Researcher: The target is an NTP pyrophosphohydrolase MazG-like domain-containing protein from Flavobacterium sp.

Target sequence: MWDKIKEEFDELQAEISDMNRDKMEAEFGDLFFSLINAARLYNINPENALERTNRKFIERFNYLESKTISMGNDLKKMSLEEMEAIWQEAKKNDTSHQTPDTGH

Starting binder: PRSPEERRRIRMAVIERLNQLLDFIADLADEARRPGDDDADEFASELARLRERVEDLKRRVLRAQ

Structure prediction before any mutation:
């Protein structure tokens, strides 16, 4: 189980180095799938986690777009460092942590 | 084999996916918060190790700029 996840991650690293976009997307999918399977084997509910992840992604991407427009920038011209900094800013604004009431 | 601009777009997509993966790992770890459950503790421990590897990979992709 974890050996398979490690293998999938190693393949992801190789595909990133090769800059092969289609293979990278497939390998991300395989890694997500393997994590879902591992969660189920441990009796952890992966559907709740995946739903939260998807909602966070949409919210953070919308924040990134909004911030880029207000700065007069084009996402296509933004540096990786700028994008990452804005993404981390969006994480700090995430309501999930302002009230660590994610049910723990 | 890719233009510089295309390589940049691919790297941006990679960072977006790595950040999504980090969110999923964190959200799975939250689901694994089960007091007194050794299996959940083991799962969370393995997730923490994977998170470190994903964080390291993200830093390398960012530095490749």

Modeller: All structures and binding outcomes here are computer predictions, not measurements.

Researcher: My colleague thinks E16K/R17L/A32E/L47N weakens the starting binder, our template. E16 packs on target M83, R17 pairs with E25 and touches F28, A32 grazes I44, and L47 meets W2. Is that true?

Modeller: Yes, binding is predicted to weaken. Binder L17 keeps target F28 but loses the salt bridge, while K16 and N47 make only glancing contact. Those losses probably outweigh E32 settling against target I44.

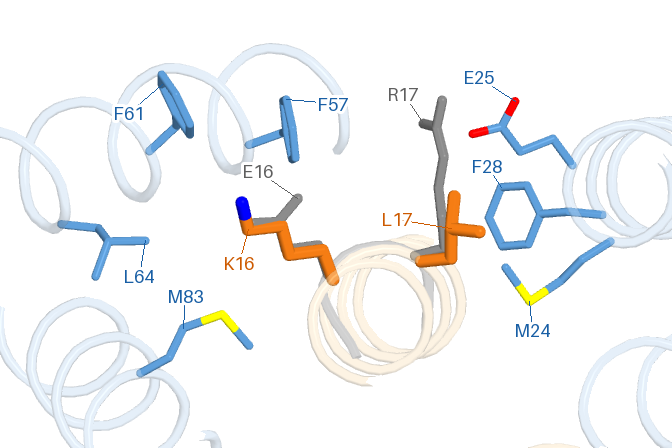
E16K and R17L near target E25, F28 and M83, with old side chains gray, new ones orange and target residues blue. Here and below, any dashes link polar atoms that lie close in one sampled model; the discussion ignores those that don't recur across predictions.

Researcher: Should R2K/V14I/E42F/L62D go into affinity maturation? R2 brushes target M19, V14 contacts I16 and M24, E42 hydrogen-bonds to Y42, and L62 rests on L80 and E84.

Modeller: No, it seems to undermine predicted binding. Binder I14 loses target M24, and F42 trades its hydrogen bond for contact with W2. D62 disengages, perhaps because an acid suits neither greasy L80 nor acidic E84.

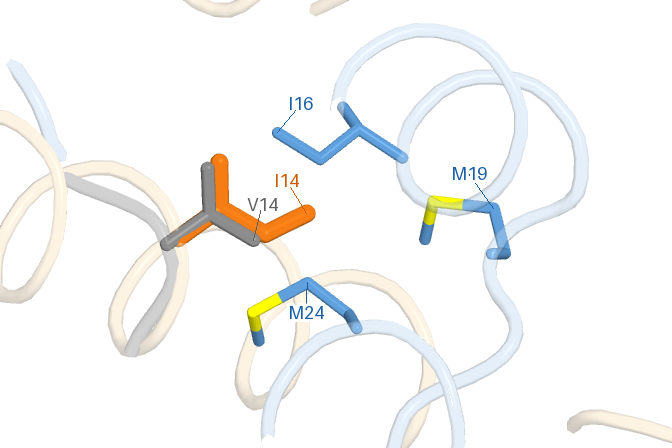
V14I beside target I16, M19 and M24.

Researcher: Should R17N/R33I/L47H/L50V be avoided? R17 bridges to target E25, R33 has no steady partner, L47 touches W2, and L50 sits against F9 and L35.

Modeller: Yes, predicted binding drops sharply. The salt bridge goes again, binder H47 only skims target W2, and V50 touches W2 instead of F9 and L35. Valine may be too short for that hydrophobic patch.

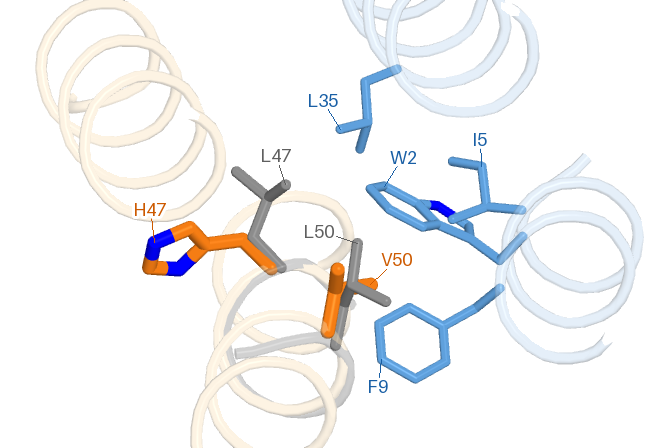
L50V and L47H among target W2, I5, F9 and L35.

Researcher: What's E16L/L18F/R34A/R53I likely to do? E16 touches target M83 and L18 touches F28. R34 hydrogen-bonds to the N43 backbone, and R53 pairs with D10.

Modeller: Likely little, so the template stays. Binder L16 spreads over target F57, F61, M83 and W87, and F18 covers L12, I16 and F28. However, both arginines' polar links vanish, which may cancel the extra packing.

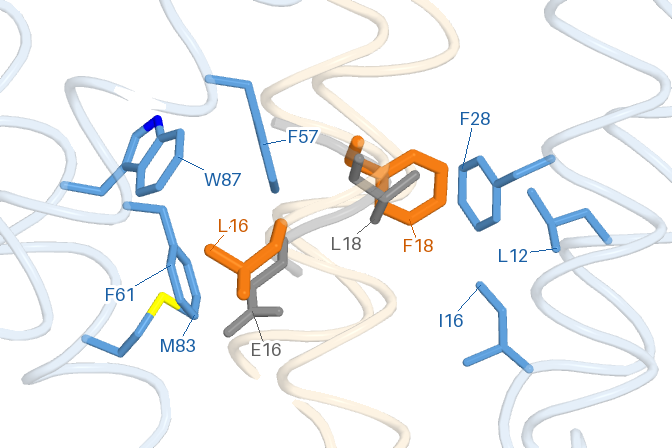
E16L and L18F against target L12, I16, F28, F57, F61 and W87.

Researcher: Would R17Q/D23A/F24L/L62T hurt? R17 and D23 pair with target E25 and R60. F24 nestles among F32, L35, I36, A49, L50 and T53, and L62 lies on L80 and E84.

Modeller: Yes, it's predicted to hurt. Both salt bridges disappear, and binder L24 no longer reaches target A49 or T53, suggesting that leucine underfills the pocket. T62 keeps L80.

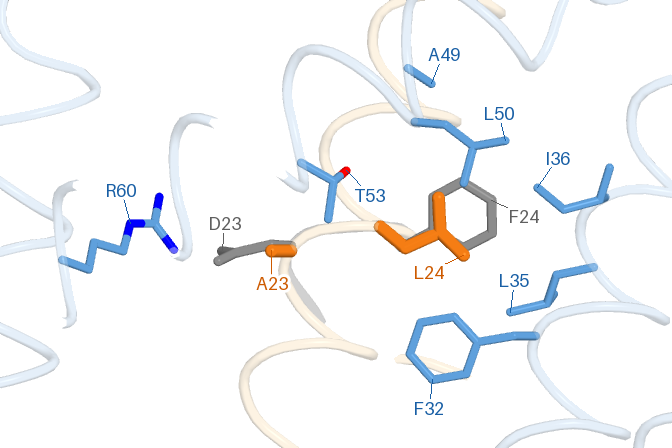
F24L and D23A near target F32, A49, T53 and R60.

Researcher: My colleague expects R11L/M12A/D39Q/Q65E to bind more poorly. R11 touches target M19 and L80, and M12 touches L80 and M83. D39 grazes Y42, and Q65 grazes L80 and E81. Do you agree?

Modeller: No, it's predicted to bind more strongly and becomes the template. Binder L11 keeps both hydrophobic partners without carrying a charge, and E65 packs against target S79 and L80, hydrogen-bonding to the L80 backbone. Either could help. A12 retains only M83, and Q39 stays peripheral.

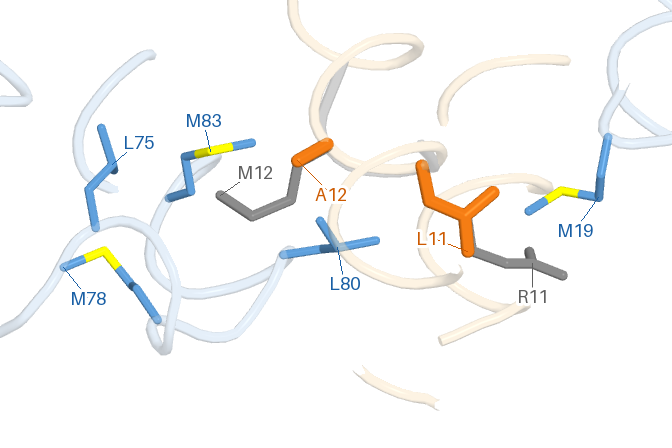
M12A and R11L beside target M19, L80 and M83.

Researcher: Does R7M/I10N/E46D/R51Y belong in affinity maturation? R7 and I10 lean on target M19, E46 on W2, and R51 has no stable contact.

Modeller: No, predicted binding is much weaker. Those partners remain, and binder Y51 even adds a hydrogen bond to target K91. Binder E42 loses its bond to target Y42, but the contacts don't explain so large a drop.

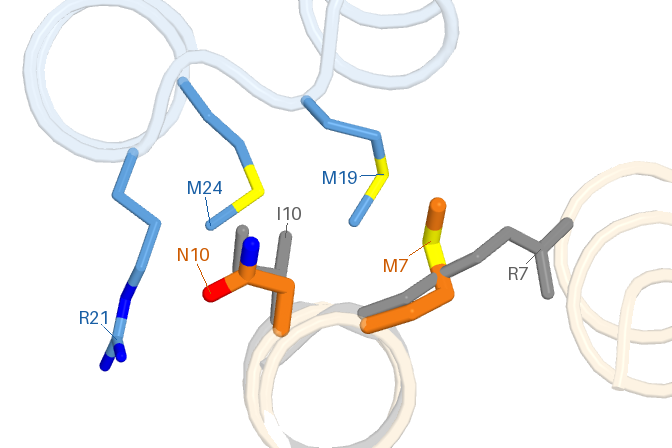
I10N and R7M near target M19, R21 and M24.

Researcher: Should we avoid L18A/D23Q/E31V/L62P? L18 packs against target F28 and L62 against L80 and E84, while D23 and E31 pair with R60 and R52.

Modeller: Yes, modelled binding falls steeply. Binder A18 and P62 scarcely reach their partners, and proline may disrupt the second helix. Both salt bridges go, although Q23 still hydrogen-bonds to target R60.

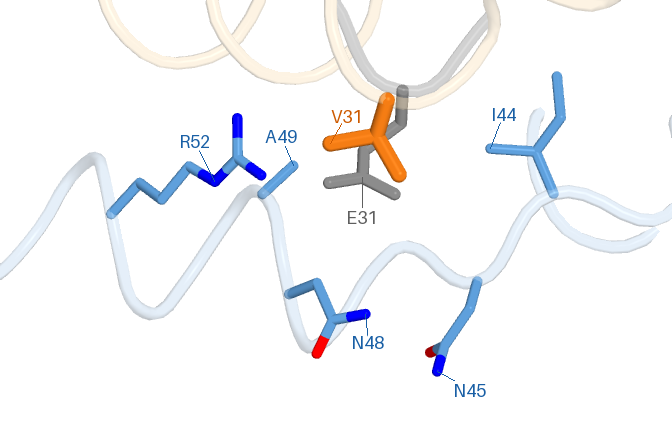
E31V near target N48, A49 and R52.

Researcher: What should we expect from A12L/N19E/E42K/F43Y? A12 touches target M83, N19 and E42 hydrogen-bond to E84 and Y42, and F43 sits among W2, A38, A39, Y42 and I44.

Modeller: Much weaker predicted binding, with no reliable placement of the binder, so explanations are guesses. Binder E19 might repel target E84, and the hydroxyl of Y43 might crowd a largely nonpolar pocket.

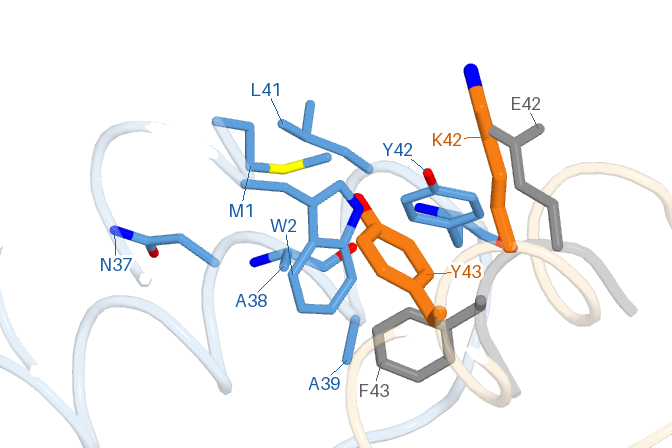
F43Y and E42K overlaid on the template's pose, near target W2, A38, A39 and Y42.

Researcher: Would R17S/L18V/F24H/E65F harm binding? R17 pairs with target E25, L18 meets F28, F24 fills the pocket by F32, and E65 bonds to the L80 backbone.

Modeller: Yes, it's predicted to do so severely, and the binding mode is uncertain. Histidine is probably too polar for that pocket, though the other mutations could contribute.

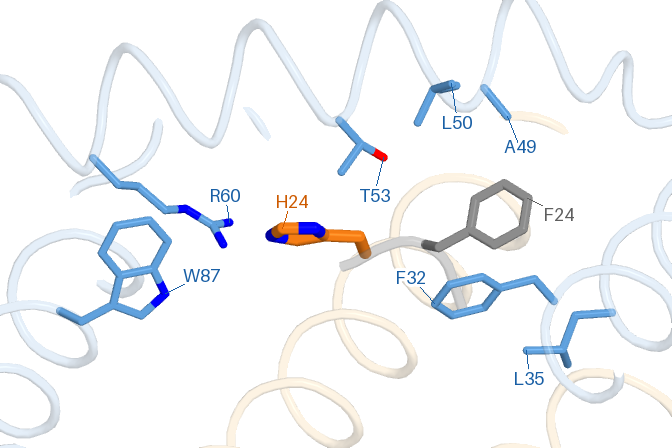
F24H near target F32, L35, A49, L50 and T53.

Researcher: Is R8E/N19M/F24Y/Q39L a poorer binder, as my colleague believes? R8 hydrogen-bonds to the backbone of target L75 and M78, and N19 to E84. F24 occupies its pocket, and Q39 brushes Y42 and N43.

Modeller: The prediction agrees, by a wide margin, and yields no trustworthy arrangement. Glutamate cannot donate arginine's hydrogen bonds, methionine cannot replace asparagine's, and the pocket may lack room for a hydroxyl.

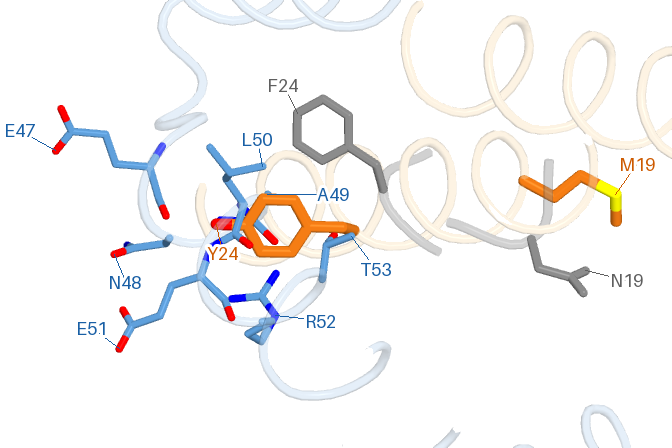
F24Y and N19M superimposed on the template's pose, with target A49, L50 and T53.

Researcher: Should E16D/E31Q/E46F/K58E enter affinity maturation? E16 touches target F57 and E46 touches W2, while E31 and K58 pair with R52 and E84.

Modeller: No, computed binding is far poorer, and the complex can't be modelled confidently. Binder Q31 gives up a complementary charge, and E58 would face acidic target E84, plausibly turning attraction into repulsion.

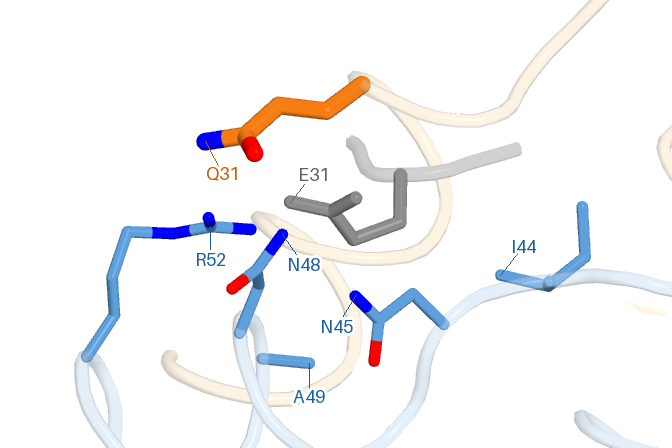
E31Q placed on the template's pose, beside target N48, A49 and R52.

Researcher: Is L21M/F24V/A32V/R34S one to avoid? L21 and F24 share target F32, A32 touches I44, and R34 holds N43 and I44.

Modeller: Yes, predicted binding drops greatly. Binder V24 keeps only target F32 and T53, probably leaving a cavity, and S34 lets go. M21 shifts to F28 and L31, while V32 stays on I44.

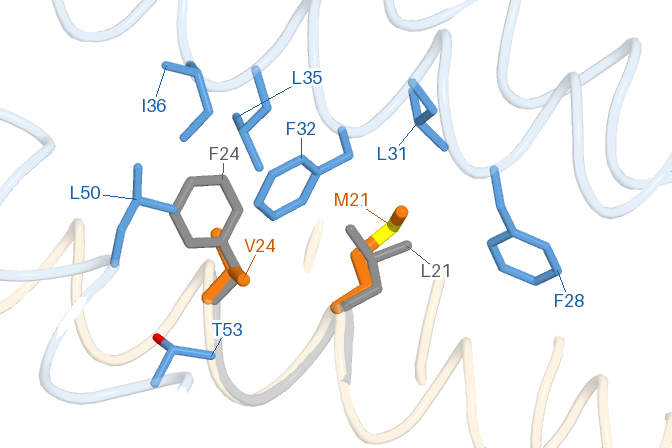
F24V and L21M among target F28, L31, F32 and T53.

Researcher: What's E16L/L18F/E46R/V54A likely to do? E16 touches target F57, L18 touches F28, E46 lies on W2, and V54 on F9.

Modeller: Likely enhance binding, so this mutant becomes the template. Binder L16 and F18 again broaden their hydrophobic contacts, while R46 and A54 keep the same partners. That packing may pay off now because binder R34 and R53 remain, but the template and accompanying mutations differ too.

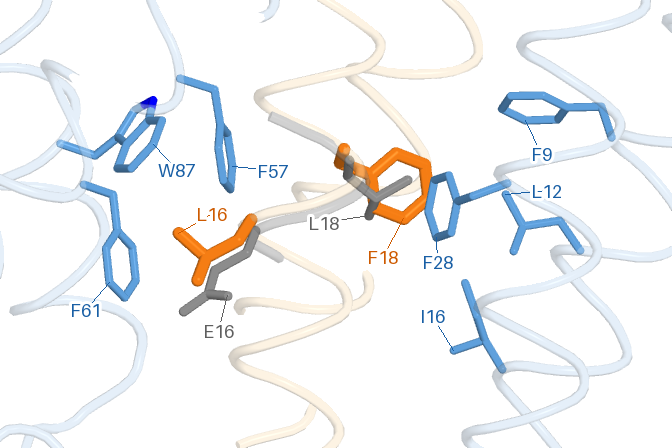
E16L and L18F with target L12, I16, F28, F57, F61 and W87.

Researcher: Would R17F/D30Y/E31M/R53H hurt? R17, E31 and R53 form salt bridges with target E25, R52 and D10, and D30 skims R52.

Modeller: Yes, it's predicted to. Binder F17, M31 and H53 all still pack against the target, but their salt bridges are gone, and Y30 adds little. Packing apparently doesn't substitute for charge pairing here.

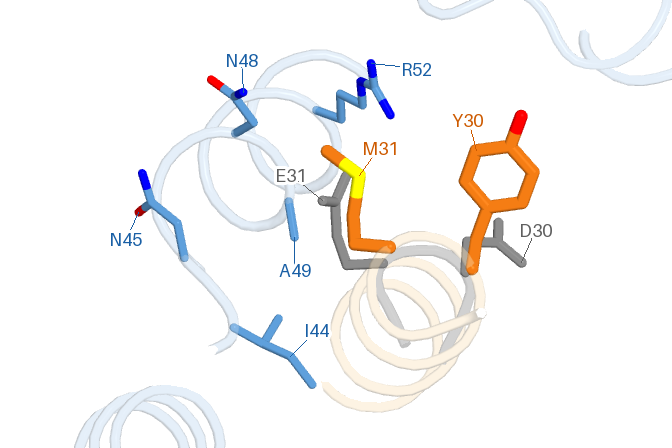
E31M and D30Y near target N48, A49 and R52.

Researcher: My colleague suspects Q20F/L21V/D27E/E42A binds less well. Q20 hydrogen-bonds to target N54, D27 to T53 and E42 to Y42, while L21 touches F32. Is that so?

Modeller: Yes, according to the prediction. Binder F20 and V21 touch more target residues, but those hydrogen bonds all disappear. E27 keeps aspartate's salt bridges to target R52 and K56, yet seems too long to bond with T53.

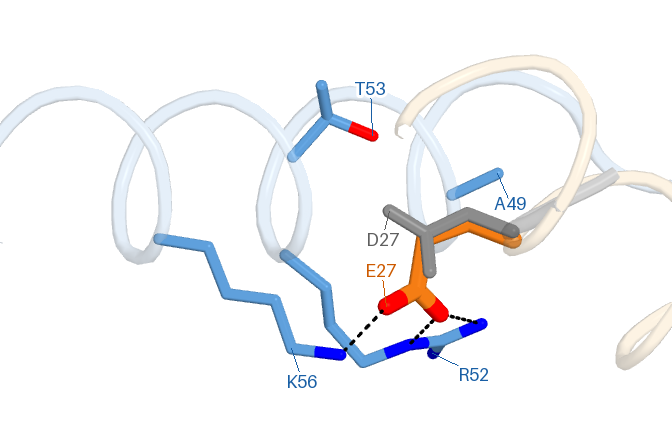
D27E beside target A49, R52, T53 and K56.

Researcher: Should R2P/R17G/N19H/Q20A go into affinity maturation? R2 has no steady contact. R17 pairs with target E25, N19 bonds to E84, and Q20 to N54.

Modeller: No, it appears to weaken modelled binding. Binder H19 adds a hydrogen bond to target W87, but A20 loses N54 and G17 loses E25. Glycine may also loosen the first helix.

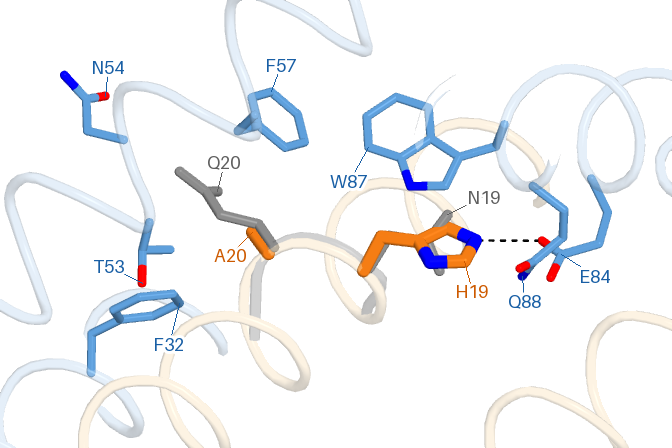
Q20A and N19H near target F32, N54, F57, E84 and W87.

Researcher: Which design comes out best?

Modeller: The one carrying R11L/M12A/E16L/L18F/D39Q/E46R/V54A/Q65E, which has a confidently modelled interface and is predicted to bind better than the start.

Final binder: PRSPEERRRILAAVILRFNQLLDFIADLADEARRPGDDQADEFASRLARLRERAEDLKRRVLRAE

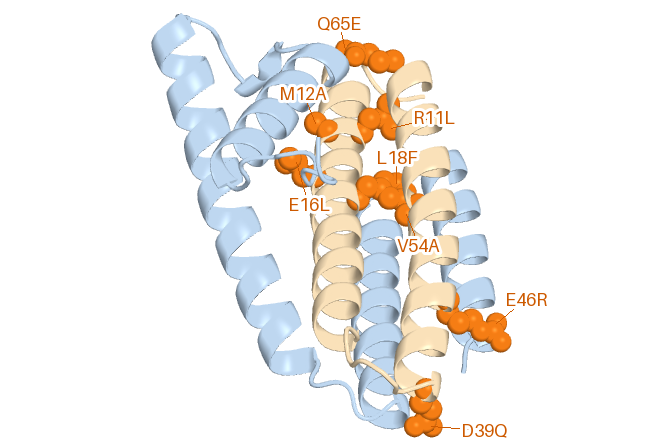
The final complex, with the target pale blue, the binder pale orange and side chains that differ from the start as orange spheres.

Researcher: What does this target want from a binder?

Modeller: The predictions favor broad hydrophobic packing bordered by matched polar groups, although mutations come in sets, so individual roles are inferred. On the binder's first helix, they favor phenylalanine at 24 in the pocket by target F32, leucine at 16 against F57, F61 and W87, and phenylalanine at 18 against L12, I16 and F28. On the second, F43 and L50 cover the target surface from I44 to F9.

Around that core, they favor binder R17, D23, D27, E31, R53 and K58, facing target E25, R60, K56, R52, D10 and E84 respectively. Hydrogen bonds from binder R8, N19, Q20, R34, E42 and E65 complete the interface. They disfavor smaller or more polar side chains in the core, acids facing target E84, and trading salt bridges or hydrogen bonds for bulk. Every mutant that replaces binder R17 or F24 is predicted to bind worse.